The target was the UBASH3A-like protein of Toxocara canis.

Target sequence: MCAFMHSSVQQGRPGVPKLVPVVTRSFWYRAVRDPDDRSRLVLVMRAGERIDRILGNEWIHTQFGRNGEFKPLDGNLPTRVRWHKDAKLDEDSPLTTLGRHSAVLIARALYKRQIRPSLIVSSPALRAVQTANAIAQFLHTTFVVEEGLCEPGHWYTQGGKFPLPRFLTTKEMKSCHFAVNGN

Starting nanobody, numbered sequentially rather than by an antibody scheme: QVQLVESGGGLVQAGGSLRLSCAVSGRIDDLFAVGWFRQAPGKEREFVAGIGWFTGYTYVADSAKGRFTISRDNAKNSVYLQMDSLKPEDTALYYCAAEDLADFDYYGDEDYVDYWGQGTQVTVSS

The predicted pose of the binder on its target:
């Protein structure tokens, strides 16, 4: 599923265009309400830029040393990152530095437009978790993980014949200082 | 580039108060947070308190909760650490620190600090 960030504040002025990624599609969701209740705003966004989409699926083999230390060879790779020892980064790609920074800029745009999310929800994919975390940390709040937001299994498995990627658990995410809430 | 200049350190008796100041200058539009770390002799540097540069949200280490308050003066681009009920174990070199928006960690991890001040000494006598 592709959900695109356009900071389309229903009541606000248009944002500065170059602080918002190019939007190709957006959609709305309404909460259950009685006739006098107002609709809630639901913002849906993609995860930021992925390392494997920029460097290819085999990026692990070029960016880690023989003893497993991270030795980035590209300026768009993060240098101050806490990879969990059990993360399967070749199956569950993290964000590039630009991918994470784009999420921070969106959080700043939300803050300037006085949009304060009451709930931030992420899929368990590392790229989505990092995106949600950048926003949650900037806005001084937390996010929750919802497994139902995963991309369909057939996108990972070519018709559902391969296992889903090994995602981090919420406990493992907390050990990496992610602002995740719940279990 | 960002520059941080601390002031307000000194000698104070236990139970007393002291106010540290950090003047922030340079390319400040891209800061995430400004805060304070301290290093006592023979110990590792530890987080004390921080304030969101853009949001004004404050966070304080457990060792300082209830005694230390962090604040910001937007007109002067200055960050203050008000330290009350000082104890001899608060004796340390206090550093102003800043984190960039590009890469930050909300939990006060010094590995994410992009800019350091020179430090100002706080000595609490018994």
């Amino acid at each position: 599923m592709c959900a695109f960030m356009h900071s389309s504040v229903q009541q606000g002025r248009p944002g500065v265009p170059k602080l918002v990624p190019v939007v190709t599609r957006s959609f709305w969701y309404r909460a259950v309400r009685d006739p006098d209740d107002r609709s809630r705003l639901v913002l849906v966004m993609r995860a930021g830029e992925r390392i494997d989409r920029i460097l290819g699926n085999e990026w692990i083999h070029t960016q880690f040393g023989r003893n497993g230390e991270f030795k980035p060879l590209d300026g768009n790779l993060p240098t101050r990152v806490r990879w969990h020892k059990d993360a399967k980064l070749d199956e569950d790609s993290p964000l590039t530095t630009l991918g994470r920074h784009s999420a921070v800029l969106i959080a700043r745009a939300l803050y300037k437009r006085q949009i304060r999310p009451s709930l931030i929800v992420s899929s368990p994919a590392l790229r989505a978790v990092q995106t949600a975390n950048a926003i949650a940390q900037f806005l001084h709040t937390t996010f929750v993980v919802e497994e139902g937001l995963c991309e369909p299994g057939h996108w990972y498995t070519q018709g559902g014949k391969f296992p889903l990627p090994r995602f981090l658990t919420t406990k493992e995410m907390k050990s990496c200082h992610f602002a995740v809430n719940g279990n | 580039q960002v520059q941080l200049v601390e002031s307000g350190g000194g000698l104070v008796q236990a139970g007393g108060s002291l106010r540290l100041s950090c003047a922030v200058s340079g390319r400040i539009d891209d800061l995430f947070a400004v805060g304070w770390f301290r290093q006592a002799p023979g110990k590792e540097r530890e987080f004390v308190a921080g304030i969101g540069w853009f949001t004004g949200y404050t966070y304080v280490a457990d060792s300082a909760k209830g005694r230390f308050t962090i604040s910001r003066d937007n007109a002067k681009n200055s960050v203050y650490l008000q330290m009350d009920s000082l104890k001899p174990e608060d004796t340390a070199l206090y550093y102003c620190a800043a984190e960039d928006l590009a890469d930050f960690d909300y939990y006060g991890d010094e590995d994410y600090v992009d800019y350091w001040g020179q430090g100002t000494q706080v000595t609490v006598s018994s």

All structures and effects were computed rather than measured, with each outcome resting on a score for the predicted interface.

Trial 1 made the binder mutations Phe54Glu and Thr55Gly in CDR2. In the starting design, the first reference, Phe54 lay against target Arg108, Tyr111, Lys112 and Phe138, while Thr55 touched target Tyr111 and hydrogen-bonded to His140. The variant ranked far lower and had no reliable pose. Losing an aromatic ring and the threonine side chain probably stripped away packing, though their shares could not be separated.

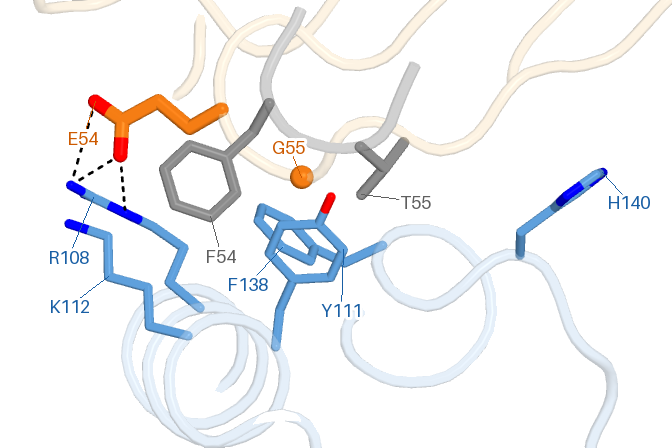
Phe54Glu and Thr55Gly near target Arg108, Tyr111, Phe138 and His140, with old side chains gray, new ones orange and target residues blue. Each close-up shows one of several predicted models, with close polar atoms joined by dashes; the text counts only contacts that most of the models share.

Trial 2 combined Thr55Asn, at the contact with target Tyr111 and His140, with Ala102Gln in CDR3, where the alanine backbone hydrogen-bonded to target Arg100. Predicted affinity was lower. The binder could not be placed with confidence, so no contacts showed which amide fitted poorly.

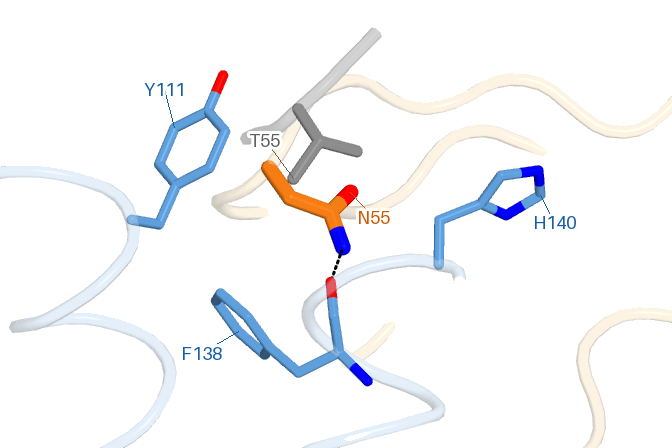
Thr55Asn beside target Tyr111, Phe138 and His140.

Trial 3 paired Phe32Trp in CDR1 with Thr55Ser. Phe32 had rested on target Phe138, and Thr55 on target Tyr111 and His140. The pair was far inferior by the score, and its binding mode was uncertain. The larger indole may have crowded the site, or serine may have lacked a useful methyl group.

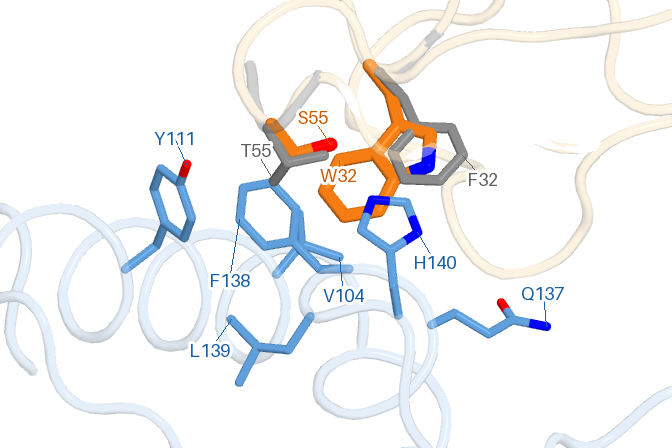
Thr55Ser and Phe32Trp, overlaid on the reference pose, near target Val104, Tyr111, Phe138 and His140.

Trial 4 introduced Tyr57Lys in CDR2 and Phe104Leu in CDR3. Tyr57 had leaned on target His140, while Phe104 contacted target Arg100, Val104 and Gln137, with a backbone hydrogen bond to Arg100. The design ranked much lower. No dependable pose emerged, and the loss of either ring could have been responsible.

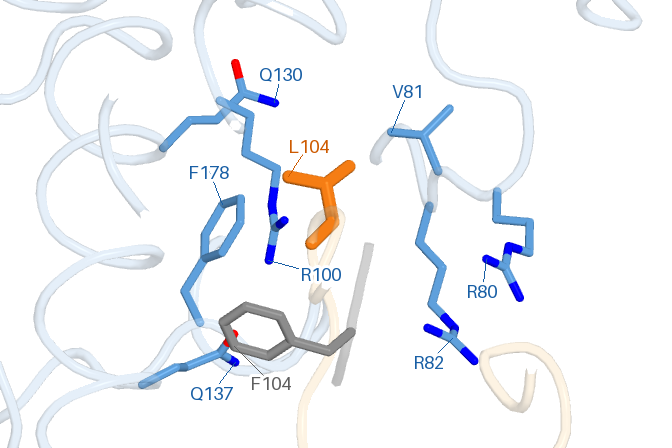
Phe104Leu, overlaid on the reference pose, near target Arg100, Gln130 and Gln137.

Trial 5 tested Leu101Val, at a CDR3 residue that touched target Val104, Arg108 and Phe138. The variant was inferior by the score. Its placement was unresolved, but valine plausibly offered too little hydrophobic bulk for this helical surface.

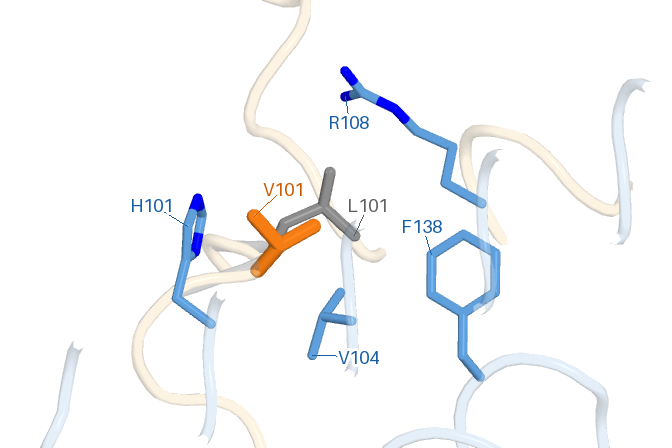
Leu101Val among target His101, Val104, Arg108 and Phe138.

In trial 6, Tyr57Arg replaced the ring lying against target His140. Predicted affinity was much lower, with no trustworthy pose. The histidine seemed to favor an aromatic neighbor over a long, flexible, positively charged one.

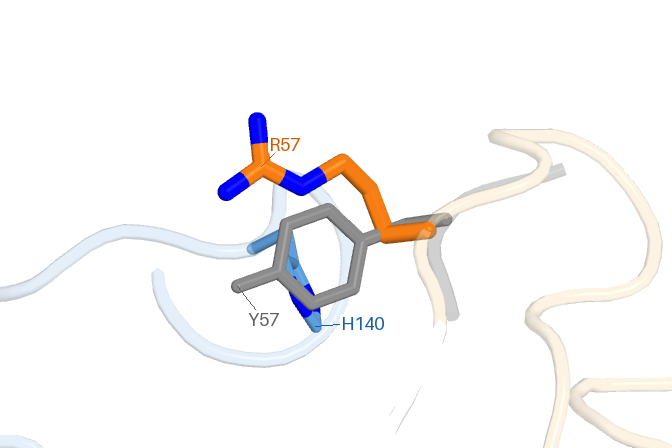
Tyr57Arg next to target His140.

Trial 7 made Asp105Gly in CDR3, where the aspartate formed a salt bridge with target Arg82. The design ranked higher and became the reference. Gly105 only grazed target Gln137, but the loop's contacts shifted. Binder Asp103 gained a backbone hydrogen bond to target Arg80, and binder Tyr106 moved its packing from target His140 to His177, taking over from binder Tyr107. Binder Ala102 lost its backbone bond to target Arg100. Glycine may have let the loop settle more comfortably, while binder Asp109 and Asp111 still paired with the arginine that Asp105 had left.

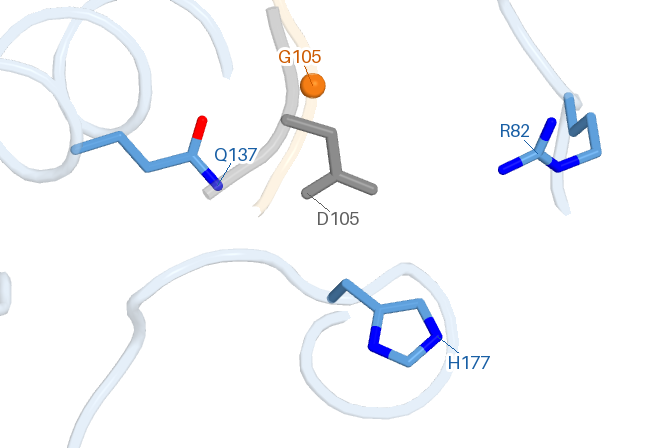
Asp105Gly near target Arg82, Gln137 and His177.

Trial 8 brought in Tyr57His and Ala102Leu. Tyr57 had rested on target His140, and Ala102 scarcely reached target Arg100 and His101. The pair was superior by the score, and both mutations joined Asp105Gly in the reference. His57 kept the ring contact with His140 and added a hydrogen bond, while Leu102 reached target Thr97 and His101. Either the polar bond or the extra buried surface could have supplied the gain.

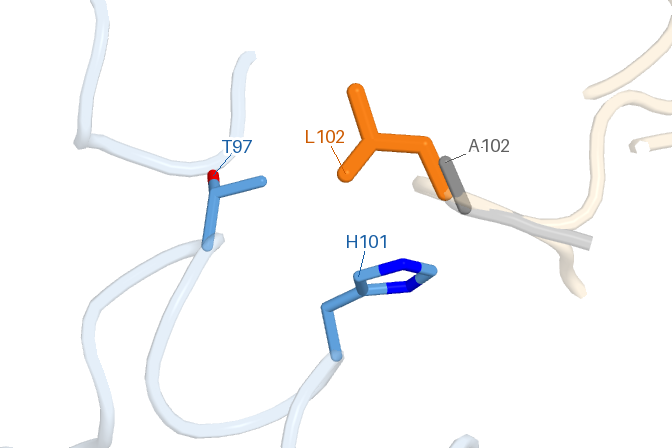
Ala102Leu beside target Thr97 and His101.

Trial 9 made His57Pro and Tyr106Gln. The old residues packed against and hydrogen-bonded to target His140 and His177, respectively. Predicted affinity was far lower. Both replacements kept their packing but lost the hydrogen bonds, and binder Asp109 and Asp111 lost their salt bridges to target Arg82. These polar losses apparently outweighed a new backbone bond from binder Asp29 to target Arg108 and a contact between binder Phe104 and target Gln137.

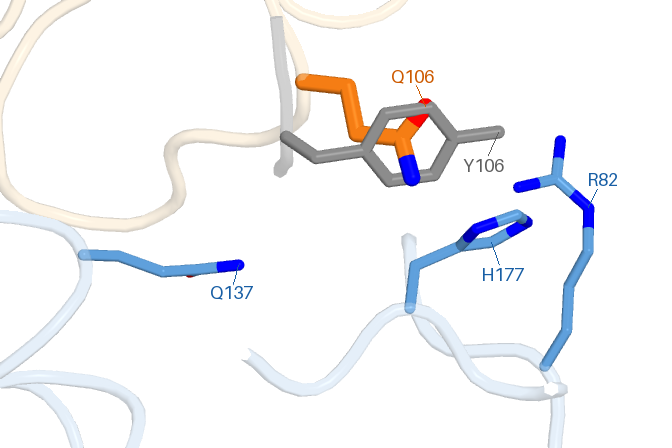
Tyr106Gln near target Arg82, Gln137 and His177.

Trial 10 combined Asp30Phe in CDR1 with Gly105Tyr. Asp30 had only brushed target Arg108, as Gly105 had target Gln137. The variant ranked far lower and found no convincing pose. Tyrosine may have undone the loop freedom allowed by glycine, although the mutation at position 30 could also have contributed.

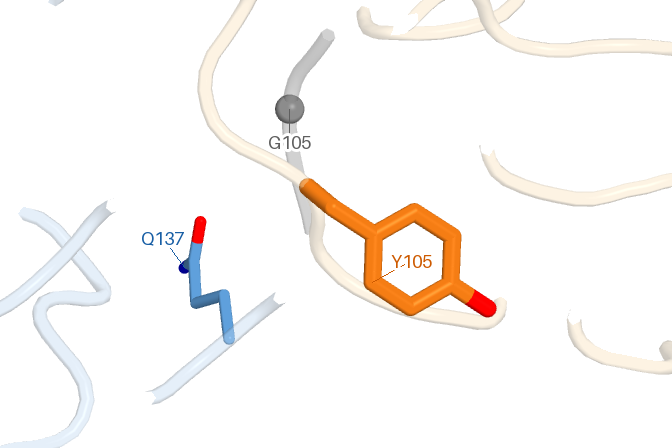
Gly105Tyr beside target Gln137.

Trial 11 paired Phe104Leu with Asp111Val, both in CDR3. Phe104 had lain against target Arg100 and Val104, and Asp111 had formed a salt bridge with target Arg82. By the score, the result was far inferior. Its geometry was uncertain, and the missing ring, the missing charge or both could explain the drop.

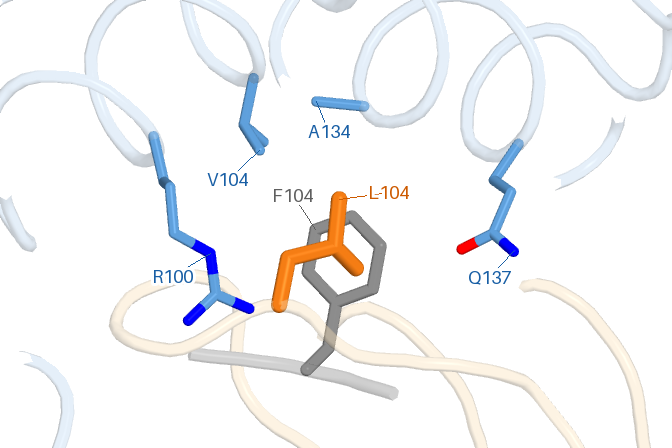
Phe104Leu among target Arg100, Val104, Ala134 and Gln137.

Trial 12 introduced Phe54Asn and, in CDR3, Tyr107Asn. Phe54 had covered target Arg108 and Phe138, and Tyr107 had touched target His140. Predicted affinity was much lower, and the binder had no well-defined placement. Small polar amides were probably poor substitutes for broad aromatic faces.

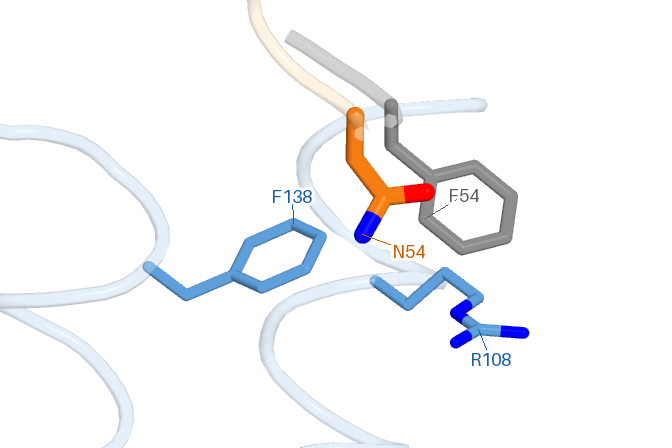
Phe54Asn beside target Arg108 and Phe138.

Trial 13 made Phe32Tyr and Phe104Tyr. Phe32 had contacted target Phe138, and Phe104 target Arg100 and Val104. This design ranked higher, and both mutations were carried into the reference. Tyr32 kept its contact, added target Val104 and hydrogen-bonded to target Gln137, while Tyr104 extended to target Ala134. Hydrogen bonds also appeared from the binder's Gly105 backbone to target Gln137 and from binder Tyr112 to the target's Val81 backbone. Binder Thr55 let go of target His140, and binder Leu101 of target Phe138. Adding hydroxyls while preserving the rings seemed to suit this partly polar surface, but neither mutation was tested alone.

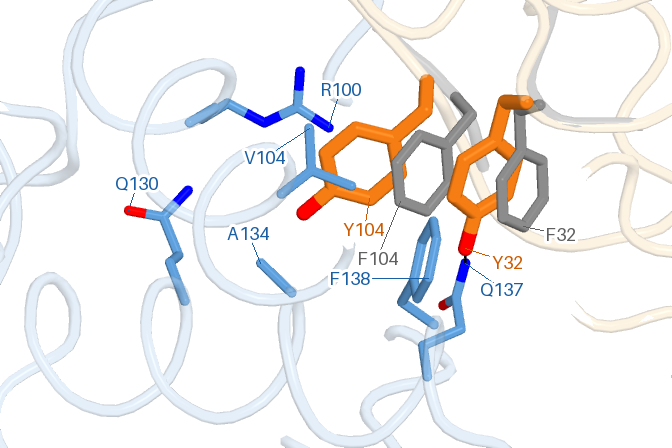
Phe104Tyr and Phe32Tyr near target Arg100, Val104, Ala134, Gln137 and Phe138.

Trial 14 tested Leu101Ile, where leucine now touched target Val104 and Arg108. Predicted affinity was essentially unchanged, and the reference stood. Ile101 kept the Val104 contact and traded packing on Arg108 for a backbone hydrogen bond to target His101. Unlike valine, isoleucine preserved leucine's bulk, which may explain the tolerance.

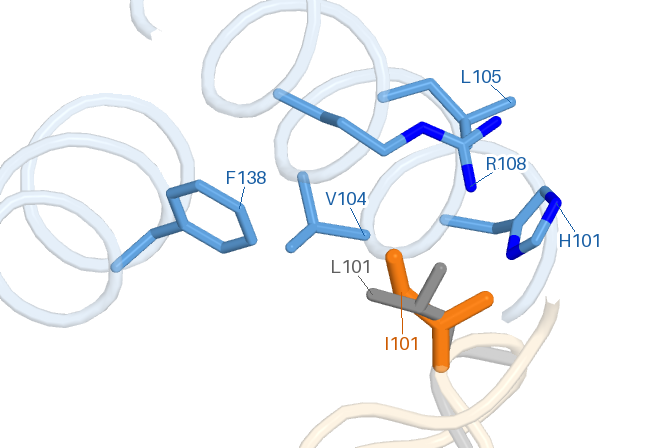
Leu101Ile among target His101, Val104 and Arg108.

Trial 15 made Thr55Gly alone, at a residue then resting on target Tyr111 and Phe138. The variant ranked far lower. Gly55 made only a glancing contact with target His140, although binder Leu101 regained target Phe138. Threonine's branched side chain probably both filled this spot and restrained CDR2, consistent with the earlier paired mutations to glycine, asparagine and serine.

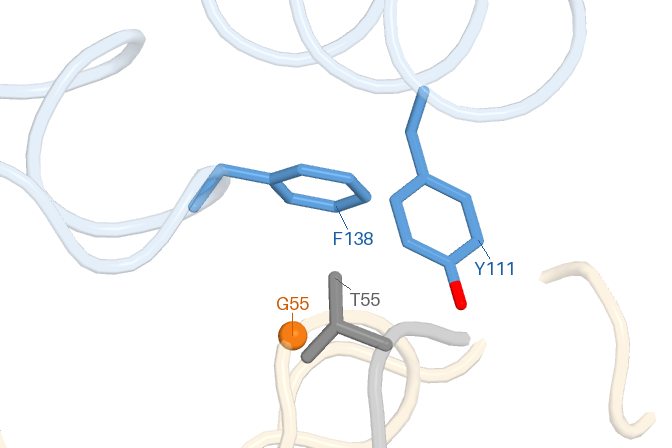
Thr55Gly beside target Tyr111 and Phe138.

In trial 16, His57Tyr restored the original residue where histidine lay against target His140. The variant was about level with the reference and was not kept. Tyr57 touched target Leu139 and His140, a backbone bond to target Tyr111 passed from binder Phe54 to Thr55, and binder Leu102 regained target Thr97. Either ring seemed adequate, hinting that Ala102Leu mattered more in trial 8, though the background had since changed.

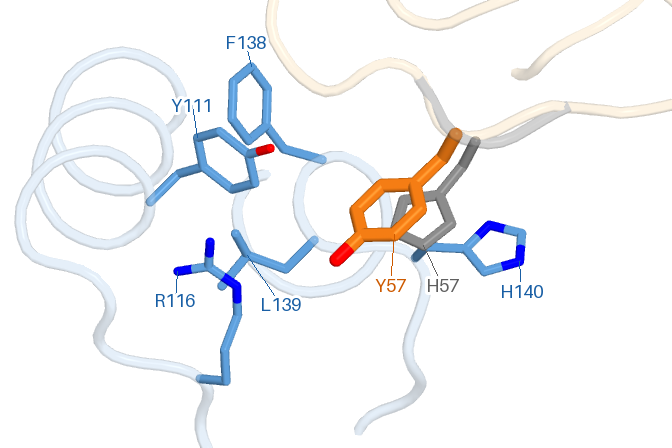
His57Tyr near target Tyr111, Leu139 and His140.

Trial 17 combined Leu101Phe and Tyr112Phe in CDR3. Leu101 had touched target Val104 and Arg108, while Tyr112 lay on target Arg80 and hydrogen-bonded to the backbone of Arg80 and Val81. The design ranked about the same, leaving the reference in place. Phe101 added packing on target Leu105 and Phe138 and a backbone bond to target His101. Phe112 packed against Arg80 and Val81 without the hydrogen bonds. A gain may have offset a loss, or both mutations may have been neutral.

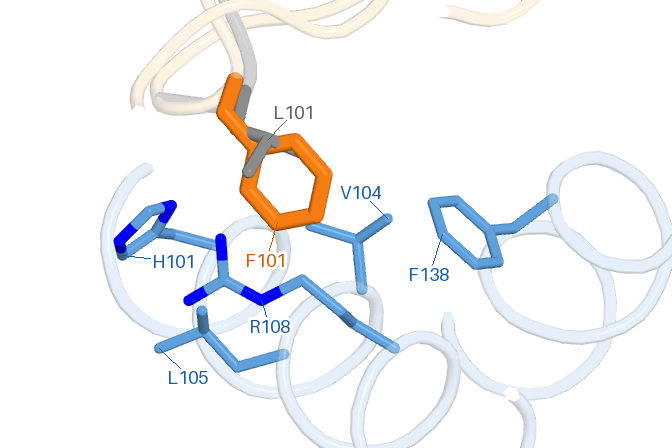
Leu101Phe among target Val104, Leu105, Arg108 and Phe138.

Trial 18 tested Asp30Ser, where the aspartate by then formed a salt bridge with target Arg108. Predicted affinity hardly moved, and the mutation was not retained. Ser30 had no persistent target contact, suggesting that the bridge contributed little, as is common for charge pairs exposed to water.

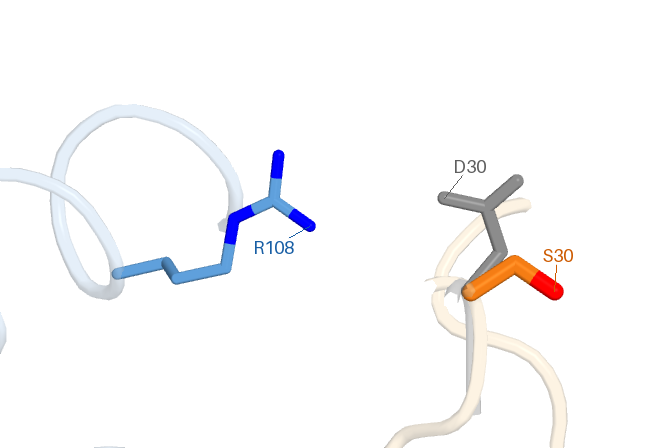
Asp30Ser next to target Arg108.

The best design overall came from trial 13 and ranked far higher than the start, with a confidently predicted interface. It carried Phe32Tyr, Tyr57His, Ala102Leu, Phe104Tyr and Asp105Gly.

Final sequence: QVQLVESGGGLVQAGGSLRLSCAVSGRIDDLYAVGWFRQAPGKEREFVAGIGWFTGHTYVADSAKGRFTISRDNAKNSVYLQMDSLKPEDTALYYCAAEDLLDYGYYGDEDYVDYWGQGTQVTVSS

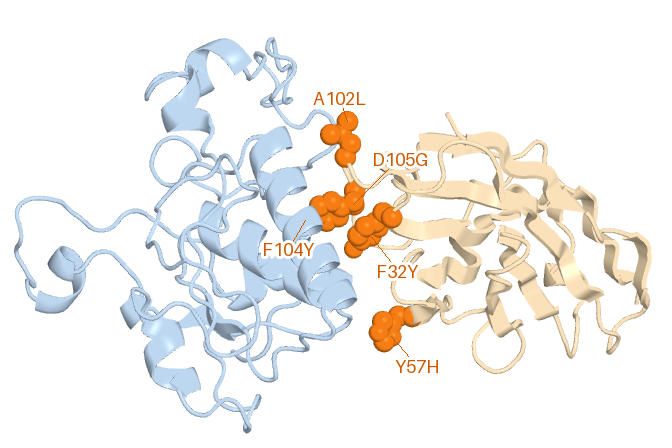
The whole final complex, with the target pale blue, the binder pale orange and side chains that differ from the start as orange spheres.

The predictions favored a binder that covered the target's helical patch around Val104, Arg108, Tyr111 and Phe138 with aromatic and hydrophobic side chains. On the binder, that meant tyrosines at 32 and 104, phenylalanine at 54, threonine at 55, at least leucine's bulk at 101, and leucine at 102 beside target His101. Support for positions 32, 54, 102 and 104 came only from paired mutations. The predictions also favored histidine or tyrosine at 57, facing target His140, and glycine at 105. Binder Asp103, Asp109, Asp111 and Asp114 met target Arg80 and Arg82 in the modelled complex, though none was tested alone, and the salt bridges from binder positions 30 and 105 were dispensable. The clearest choices to avoid were glycine at 55, arginine at 57 and valine at 101. More broadly, every variant that replaced an interface ring with a non-aromatic side chain had far lower predicted affinity.